How an antibody's side chains fit the sulfur carrier protein ThiS

The target is the sulfur carrier protein ThiS from Arachidicoccus, whose residues are written without a prefix: MRLEINQKLFEYPLSDSDVLSTELTLEMLMAHLYPLSTDGIAVALKDQVISRADWNLTVLQENDQLLILTATQGG

The starting design is an antibody Fv, with heavy-chain residues marked H: and light-chain residues marked L:, each chain numbered sequentially as shown: VH: QVQLVQSGAEVKKPGSSVKVSCKASGYTFTDYIIHWVRQAPGQGLEWIGWIQPLLDDTEYNEKFKGKATITADESTNTAYMELSSLRSEDTAVYYCAREGFANMFRYWGQGTLVTVSS VL: DIQMTQSPSTLSASVGDRVTITCRSSQSDYDGSGNNYREWYQQKPGKAPKLLIYKASNLASGVPARFSGSGSGTEFTLTISSLQPDDFATYYCFQSDPYLLTFGQGTKVEVK

Folding the sequences together gives this model.
């Protein structure tokens, strides 16, 4: 599934994983991007902030535009 | 085929620094986290940190904060780890590894031996 | 912090033996993302580690069926049903917590 994340093209590799899925939720995407903790991370979809409690209910569509903001920056 | 090719072995003096490269191919570089893992001679595996190249986000094992700096260059599909203020106990093989789906270390580089000796 | 202990540290075995390696942690699994990152890795001298098992029991692609993983909570195991010459190696368990990725100390499987 193709997404735009922070104005960059991103492809979620459904076919390249060992698991097939028919739907991609925001929770699944964030688990892929941040396998440890999502503390201090905010996500907006189409300019609307999605609360952490709603991530598992938010189904992503092809070419959805996401903005990911972190409160802590490493490196 | 996914490949991670690391830079060659280094011999360094105490107090110097080293920058190890990890060139990725066979996939879209920004789609996956790259980890760095070390193994001192005769010892086990120890996680150093990771970088998400899409977001330029990093996370470090607390033990390596201030010692290791992880970066990535999207234009060359290359991750880097720099070790500063080298000491003899930093002598180890350093691996880069790419995450897989539902696992942390699916693909591994060949390793880079860093030897710190006077 | 999660403390990870493998047992045994060294195991002498013969080809054909059933080999069981146990990994114990101070905490049950944690995965803030909803994933269970309990993994087993094989490493031969001079080589990078190789993923064998992920999510405690899933066999990675290309890994022989004689390898299996099981367990939950604070204990999980790697089993080799019939040891082959290619299986003499060091084995590492792996578990995540919110801020630290942790390997066990390793188990060396060597010729008896």
């Amino acid at each position: 599934m193709r997404l735009e994340i922070n104005q960059k093209l991103f492809e979620y590799p459904l076919s390249d994983s060992d698991v097939l899925s028919t739907e991609l939720t925001l929770e699944m995407l964030m688990a892929h991007l941040y396998p440890l903790s999502t503390d201090g991370i905010a996500v907006a979809l189409k300019d609307q902030v999605i609360s952490r409690a709603d991530w598992n209910l938010t189904v992503l569509q092809e070419n959805d535009q996401l903005l990911i903001l972190t409160a802590t920056q490493g490196g | 085929q996914v490949q991670l090719v690391q830079s060659g072995a280094e011999v360094k003096k105490p107090g110097s620094s080293v920058k190890v490269s990890c060139k990725a191919s066979g996939y879209t570089f920004t789609d996956y986290i790259i980890h760095w893992v070390r193994q001192a001679p005769g010892q086990g595996l120890e996680w150093i940190g990771w970088i998400q190249p899409l977001l330029d986000d990093t996370e470090y094992n607390e033990k390596f904060k201030g010692k290791a700096t992880i970066t990535a260059d999207e234009s060359t599909n290359t991750a880097y780890m720099e070790l500063s203020s080298l000491r003899s106990e930093d002598t180890a093989v350093y691996y880069c590894a790419r995450e897989g789906f539902a696992n942390m270390f699916r693909y591994w580089g060949q390793g880079t031996l860093v030897t710190v000796s006077s | 912090d999660i403390q990870m202990t493998q047992s045994p540290s060294t195991l002498s075995a013969s080809v054909g033996d059933r080999v069981t390696i146990t990994c114990r942690s101070s905490q049950s699994d944690y995965d803030g993302s909803g994933n269970n990152y309990r993994e087993w890795y094989q490493q031969k001298p001079g080589k990078a580690p190789k993923l064998l098992i992920y999510k405690a029991s899933n066999l990675a692609s290309g890994v022989p069926a004689r390898f299996s993983g099981s367990g939950s909570g604070t204990e999980f195991t790697l089993t080799i049903s019939s040891l082959q010459p290619d299986d003499f190696a060091t084995y590492y368990c792996f578990q995540s917590d919110p801020y630290l990725l942790t390997f066990g100390q390793g188990t060396k499987v060597e010729v008896k």

Every structure and every outcome described here was computed by a model; none was measured in an experiment.

The first variant carried the edit H:L54P, in the second heavy-chain loop (CDR-H2). In the starting design, H:L54 packed against the target's I5, K8 and F10, and its backbone made a hydrogen bond to K8. The variant scored below the working design, which stayed as it was. The model could not place H:P54 with confidence. Proline is more rigid than leucine and restricts the backbone, which may have disturbed a position where both side chain and backbone met the target.

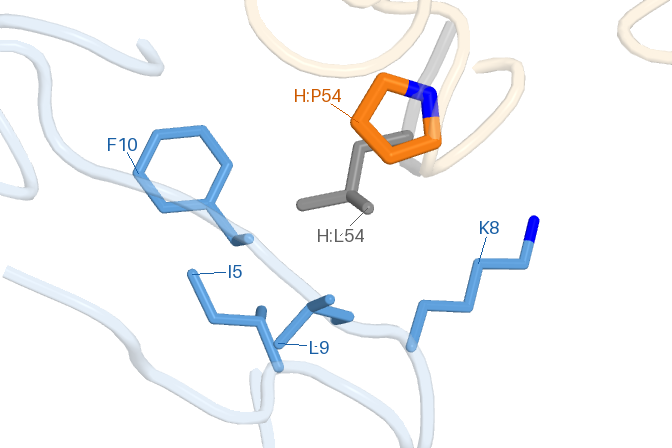
Close-up of H:L54P laid onto the earlier design's pose, with the old side chain gray, the new one orange and the target's I5, K8, L9 and F10 blue. Here and below, any dashes link polar atoms that lie close in one sampled model; a bond that most other predictions lack is treated as absent in the text.

The next variant combined H:Y32S/H:P53K. H:Y32, in CDR-H1, had packed on the target's P13 and H32, while H:P53, in CDR-H2, had no steady contact with the target. This variant also scored below the working design, and neither edit was kept. Neither new side chain was placed confidently. Serine is much smaller than tyrosine and probably cannot fill the same space, but with a lysine added at the same time, the drop cannot be pinned on either edit.

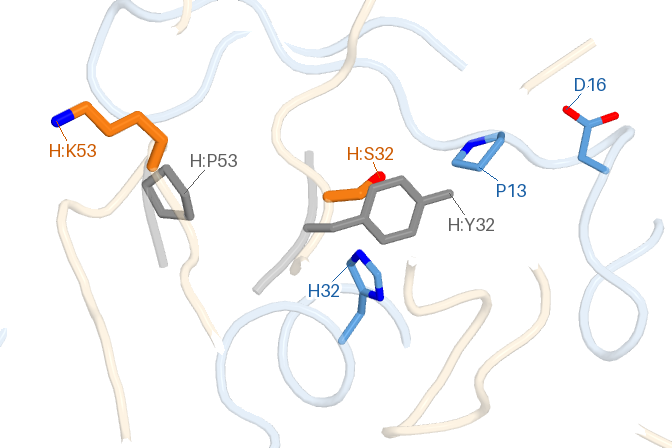
Close-up of H:Y32S and H:P53K, with the target's P13, D16 and H32.

H:I33M/L:Y30K came next. H:I33, in CDR-H1, packed on the target's P35, and L:Y30, in CDR-L1, made only slight contact with L36. The variant scored level with the working design, so the start was still carried forward. H:M33 kept the contact with P35, while L:K30 had no steady partner. Elsewhere, H:Y32 gained a hydrogen bond to D16 and H:D31 lost its bond to the backbone of E11. Methionine, like isoleucine, is nonpolar, which may be why the contact with P35 survived.

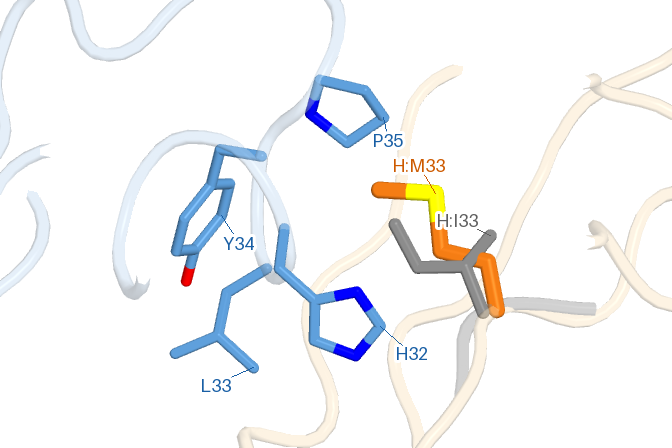
Close-up of H:I33M, with the target's H32, L33, Y34 and P35.

The following variant paired H:F101K/L:Y54H. H:F101, in CDR-H3, packed on the target's Y12, S17 and V19; L:Y54, a framework residue, lightly touched D18. The result scored below the working design, and both edits were dropped. Neither new residue had a confident placement. A charged lysine is probably a poor replacement for an aromatic ring that rested against Y12 and V19, although the histidine may have contributed to the drop.

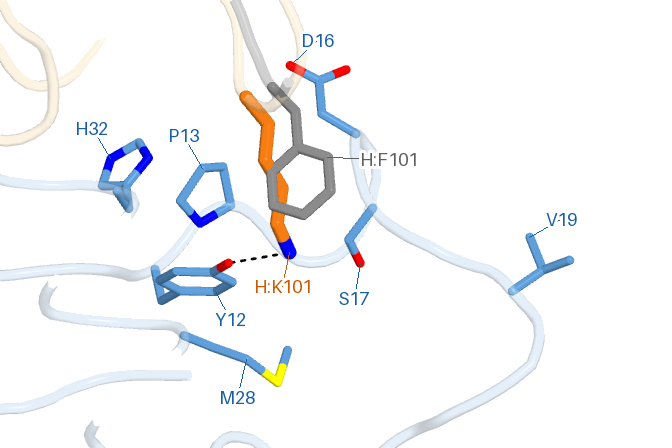
Close-up of H:F101K, with the target's Y12, P13, D16, S17, V19, M28 and H32.

The same CDR-H3 position was then given a different residue, H:F101W, as a single edit. The phenylalanine it replaced was the one packed on Y12, S17 and V19. This variant scored far above the working design and took its place. The predicted pose shifted, and H:W101 now packed on F10, Y12, P13, V19, L24, L29 and H32 of the target. H:E59 reached L36, H:A102 reached L20, and H:R106 formed a salt bridge with D18. In exchange, H:Y32 lost P13, H:L54 lost its backbone bond to K8, and H:D57 lost its hydrogen bond to Y34. The larger aromatic side chain likely covers more of this mostly nonpolar patch.

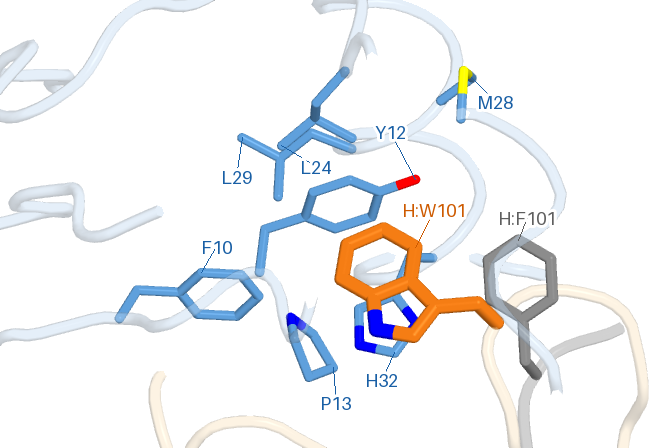
Close-up of H:F101W, with the target's F10, Y12, P13, L24, M28, L29 and H32.

With H:W101 in place, H:I33M was tried again, this time alone. H:I33 still packed on the target's P35. The variant scored far below the new working design, which was left unchanged. H:M33 could no longer be placed with confidence. The same residue had been tolerated in the earlier pose, so the shifted pose may leave less room for methionine's longer side chain.

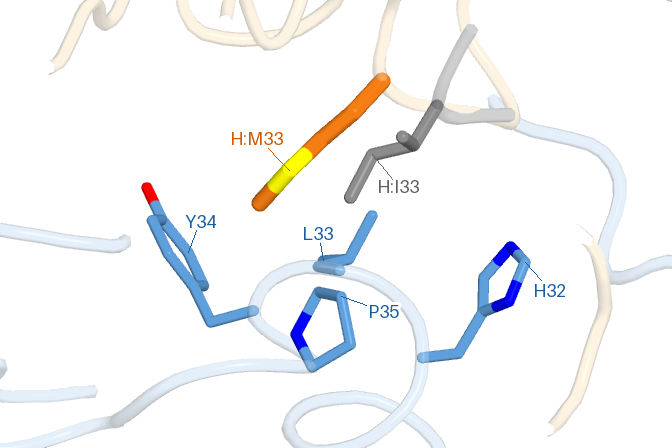
Close-up of H:I33M in the design carrying H:W101, with the target's H32, L33, Y34 and P35.

Two other CDR-H3 residues changed together in H:G100S/H:N103D. H:G100 lay close to the target's H32 with only slight contact, and H:N103 had no steady contact. The variant scored far below the working design, and neither edit was carried forward. Both new residues lacked a confident placement. Serine adds a side chain where glycine has none, and aspartate adds a negative charge; either could have upset the loop, and the pair does not show which did.

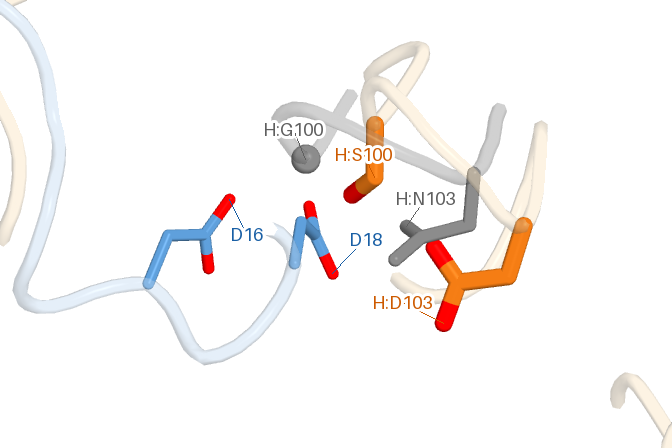
Close-up of H:G100S and H:N103D, with the target's D16 and D18.

The next variant was H:L54I/L:Y99E. In the working design, H:L54 packed on the target's I5 and K8, and L:Y99, in CDR-L3, grazed L36 and S37. The variant scored level with the working design, which was retained. H:I54 packed on I5, K8 and F10, L:E99 still grazed L36, and H:A102 lost its contact with L20. Isoleucine is as greasy as leucine and similar in size, which probably explains how it kept this contact.

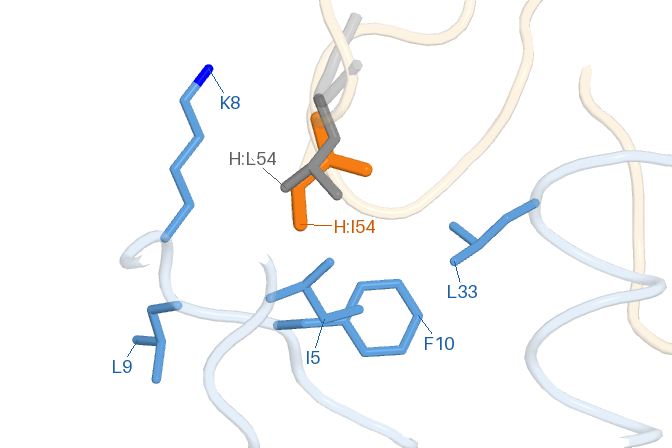
Close-up of H:L54I, with the target's I5, K8, L9, F10 and L33.

H:I33F brought an aromatic ring to the CDR-H1 position that packed on the target's P35. It scored far below the working design and was not kept. The model gave no confident placement for H:F33. Phenylalanine is bulkier than isoleucine, so crowding is a plausible cause, in line with the methionine result in this same pose.

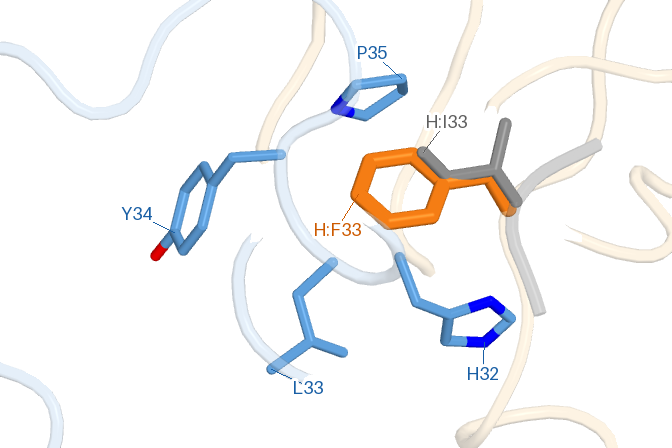
Close-up of H:I33F laid onto the earlier design's pose, with the target's H32, L33, Y34 and P35.

A smaller residue went into the same position in H:I33V/L:D97Y. H:I33 packed on P35 as before, and L:D97, in CDR-L3, had no steady contact with the target. The variant scored above the working design and replaced it. H:V33 kept P35, and L:Y97 still had no steady contact. Around them, H:H35 now packed on P35, H:W50 packed on Y34, and H:Q52 made a hydrogen bond to the backbone of L33; H:L55 lost Y34, and H:E74 lost a salt bridge with K8. Valine's smaller size may have let neighboring residues settle closer to P35, but the gain belongs to the pair, since neither edit was tested alone.

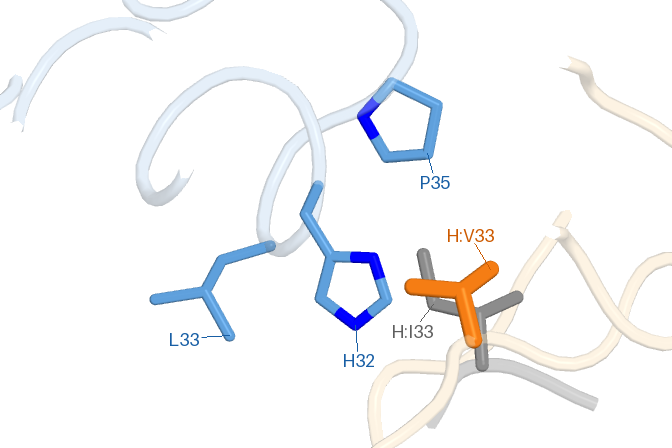
Close-up of H:I33V, with the target's H32, L33 and P35.

H:Q52N altered the CDR-H2 residue that now packed on the target's L33 and bonded to its backbone. The variant scored level with the working design, which stayed in place. H:N52 kept the hydrogen bond to the backbone of L33. H:L55 moved off I68 and onto L33 and Y34, and H:E74 regained its salt bridge with K8. Asparagine is shorter than glutamine but carries the same amide group, which likely preserved the bond.

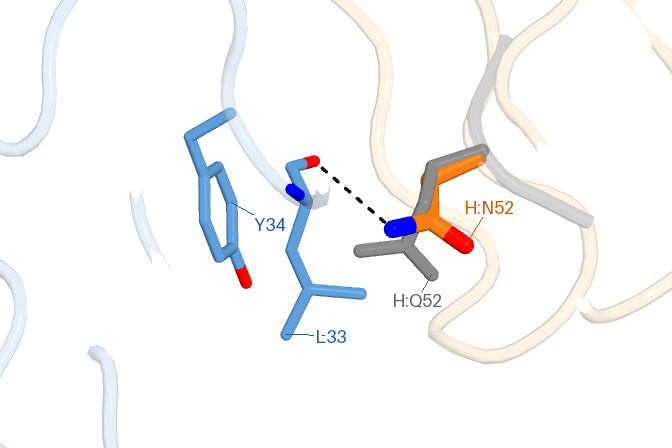
Close-up of H:Q52N, with the target's L33 and Y34.

H:Y32F removed only the hydroxyl group from the tyrosine that packed on the target's H32. It scored below the working design, so the tyrosine stayed. H:F32 still packed on H32, and H:E74 gained a salt bridge with K8, but H:Q52 lost its bond to the backbone of L33 and H:W101 lost L29. The polar hydroxyl may matter here, though the working design showed no hydrogen bond from it to the target.

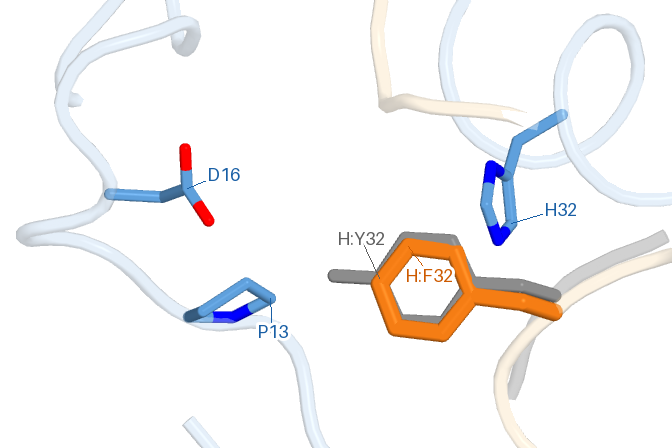
Close-up of H:Y32F, with the target's P13, D16 and H32.

In CDR-L3, L:Y99V replaced a tyrosine that only grazed the target's L36. The variant scored level with the working design, which was kept. L:V99 grazed L36 in the same way, while H:Q52 lost its bond to the backbone of L33. With so little contact before or after, the side chain at this position probably contributes little.

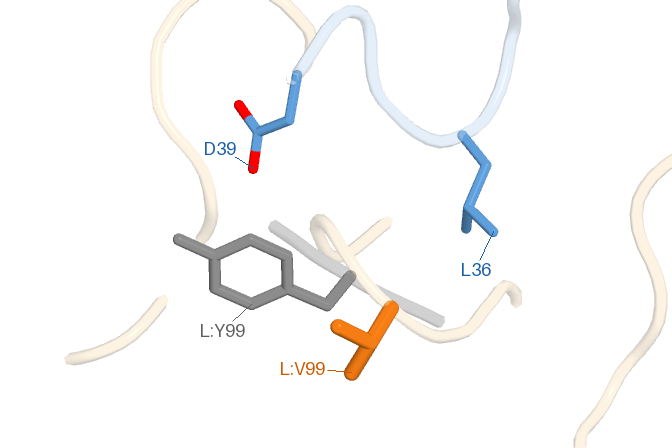
Close-up of L:Y99V, with the target's L36 and D39.

H:L55I/L:Y54H paired a CDR-H2 edit with a light-chain framework edit. H:L55 packed on the target's N6 and I68, and L:Y54 packed on L20. The variant scored below the working design, and both original residues remained. H:I55 turned to Y34 instead, while L:H54 still packed on L20. H:E74 gained its salt bridge with K8, but H:H35 lost P35 and H:D57 lost its hydrogen bond to Y34. Isoleucine's different shape may have shifted the local packing, though the histidine could also be responsible.

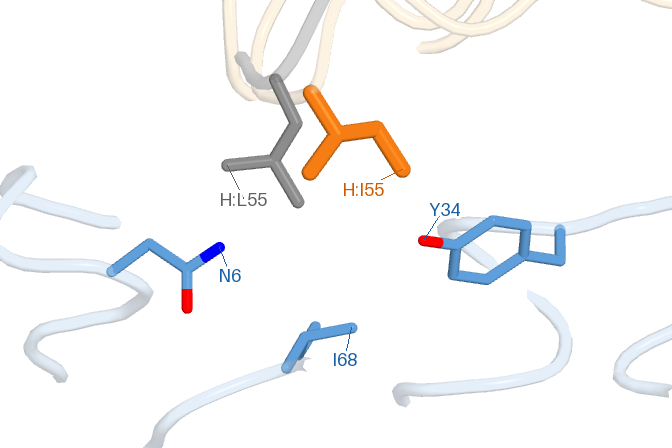
Close-up of H:L55I, with the target's N6, Y34 and I68.

H:Y32R/H:E59D changed two residues that both touched the target: H:Y32 packed on H32, and H:E59, in CDR-H2, packed on L36. The variant scored far below the working design and was set aside. Yet H:R32 packed on L14 and H32 and formed a salt bridge with D16, and H:D59 kept L36. H:R98 also paired with D16, H:E74 paired with K8, and H:L55 packed on Y34. The losses were H:H35 from P35, H:Q52 from the backbone of L33, and H:W101 from P13. These contacts do not clearly account for so large a drop, nor do they show which edit caused it.

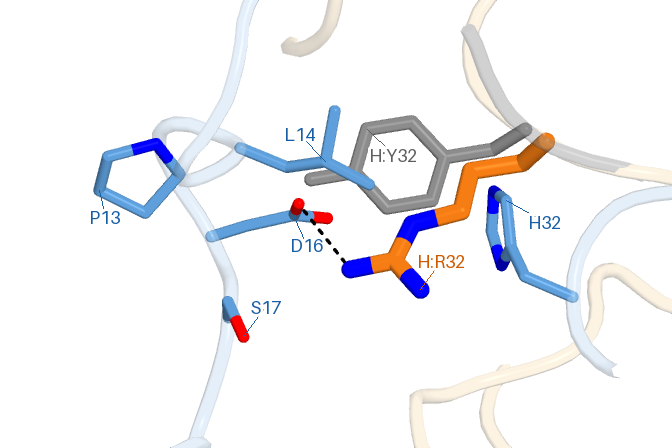
Close-up of H:Y32R, with the target's P13, L14, D16, S17 and H32.

H:R98N changed a CDR-H3 residue with no steady contact with the target. It scored far below the working design, and the arginine was retained. H:N98 made no steady contact either. H:E74 gained K8 and L:Y99 gained S37, while H:Q52 lost its bond to the backbone of L33 and H:E99 lost its hydrogen bond to H32. Replacing a charged residue with a neutral one may have unsettled the loop from within, but the contacts alone do not explain the size of the drop.

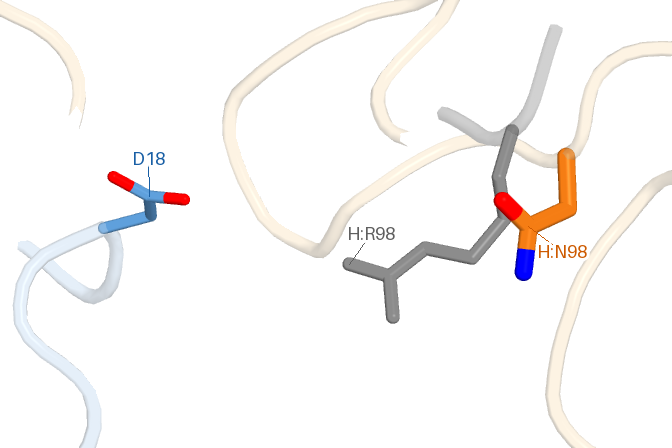
Close-up of H:R98N, with the target's D18.

H:A102N placed a polar side chain where a small CDR-H3 alanine packed on the target's L20. The variant scored level with the working design, so the alanine stayed. H:N102 still packed on L20. Asparagine is only modestly larger than alanine, and the site seems to have room for it.

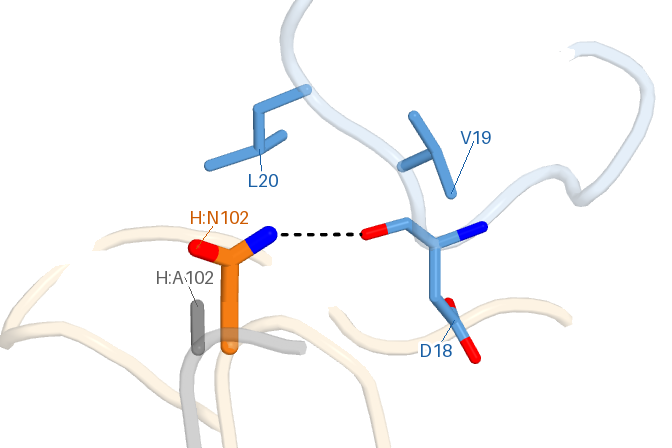
Close-up of H:A102N, with the target's D18, V19 and L20.

The best design overall was therefore the one carrying H:F101W/H:I33V/L:D97Y, predicted to be far better than the start, with a confidently modelled interface: VH: QVQLVQSGAEVKKPGSSVKVSCKASGYTFTDYVIHWVRQAPGQGLEWIGWIQPLLDDTEYNEKFKGKATITADESTNTAYMELSSLRSEDTAVYYCAREGWANMFRYWGQGTLVTVSS VL: DIQMTQSPSTLSASVGDRVTITCRSSQSDYDGSGNNYREWYQQKPGKAPKLLIYKASNLASGVPARFSGSGSGTEFTLTISSLQPDDFATYYCFQSYPYLLTFGQGTKVEVK

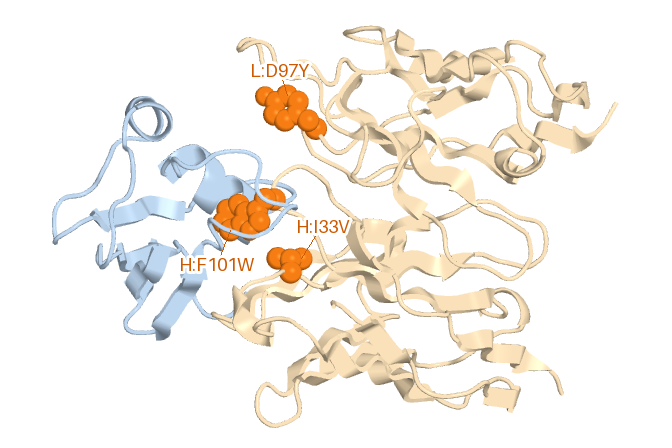
The whole final complex, with the target pale blue, the binder pale orange and the side chains that differ from the start shown as orange spheres.

Taken together, the predictions favor a binder that places a large aromatic side chain at H:101, over the mostly nonpolar patch formed by the target's F10, Y12, P13, V19, L24 and L29, beside H32. Tryptophan was strongly preferred to phenylalanine there, and lysine, tested alongside another edit, did poorly.

Next to that patch, H:33 wants a compact nonpolar residue against the target's P35. Once tryptophan was in place, methionine and phenylalanine both fared far worse than isoleucine. Valine came with an improvement, though it shares the credit with L:D97Y. At H:32, the predictions favor keeping tyrosine against the target's H32: removing its hydroxyl alone was unfavorable, and serine and arginine also lost ground, each with a second edit present.

In CDR-H2, H:54 suits a branched greasy residue against I5 and K8. Leucine and isoleucine looked interchangeable, while proline did not fit. H:52 needs a side chain that can bond to the backbone of L33, and either glutamine or asparagine served. Leucine at H:55 is the safer choice, though isoleucine was tested only together with L:Y54H.

Some positions appear forgiving: H:102 accepted asparagine, and L:99 accepted valine, and glutamate when paired with H:L54I. Others need care even where they barely meet the target. The predictions disfavor replacing H:R98 with asparagine, and they disfavor changing H:G100 and H:N103 together. Finally, an added salt bridge is no guarantee of a better design: the arginine at H:32 gained one with D16, and that variant was still predicted to be far worse.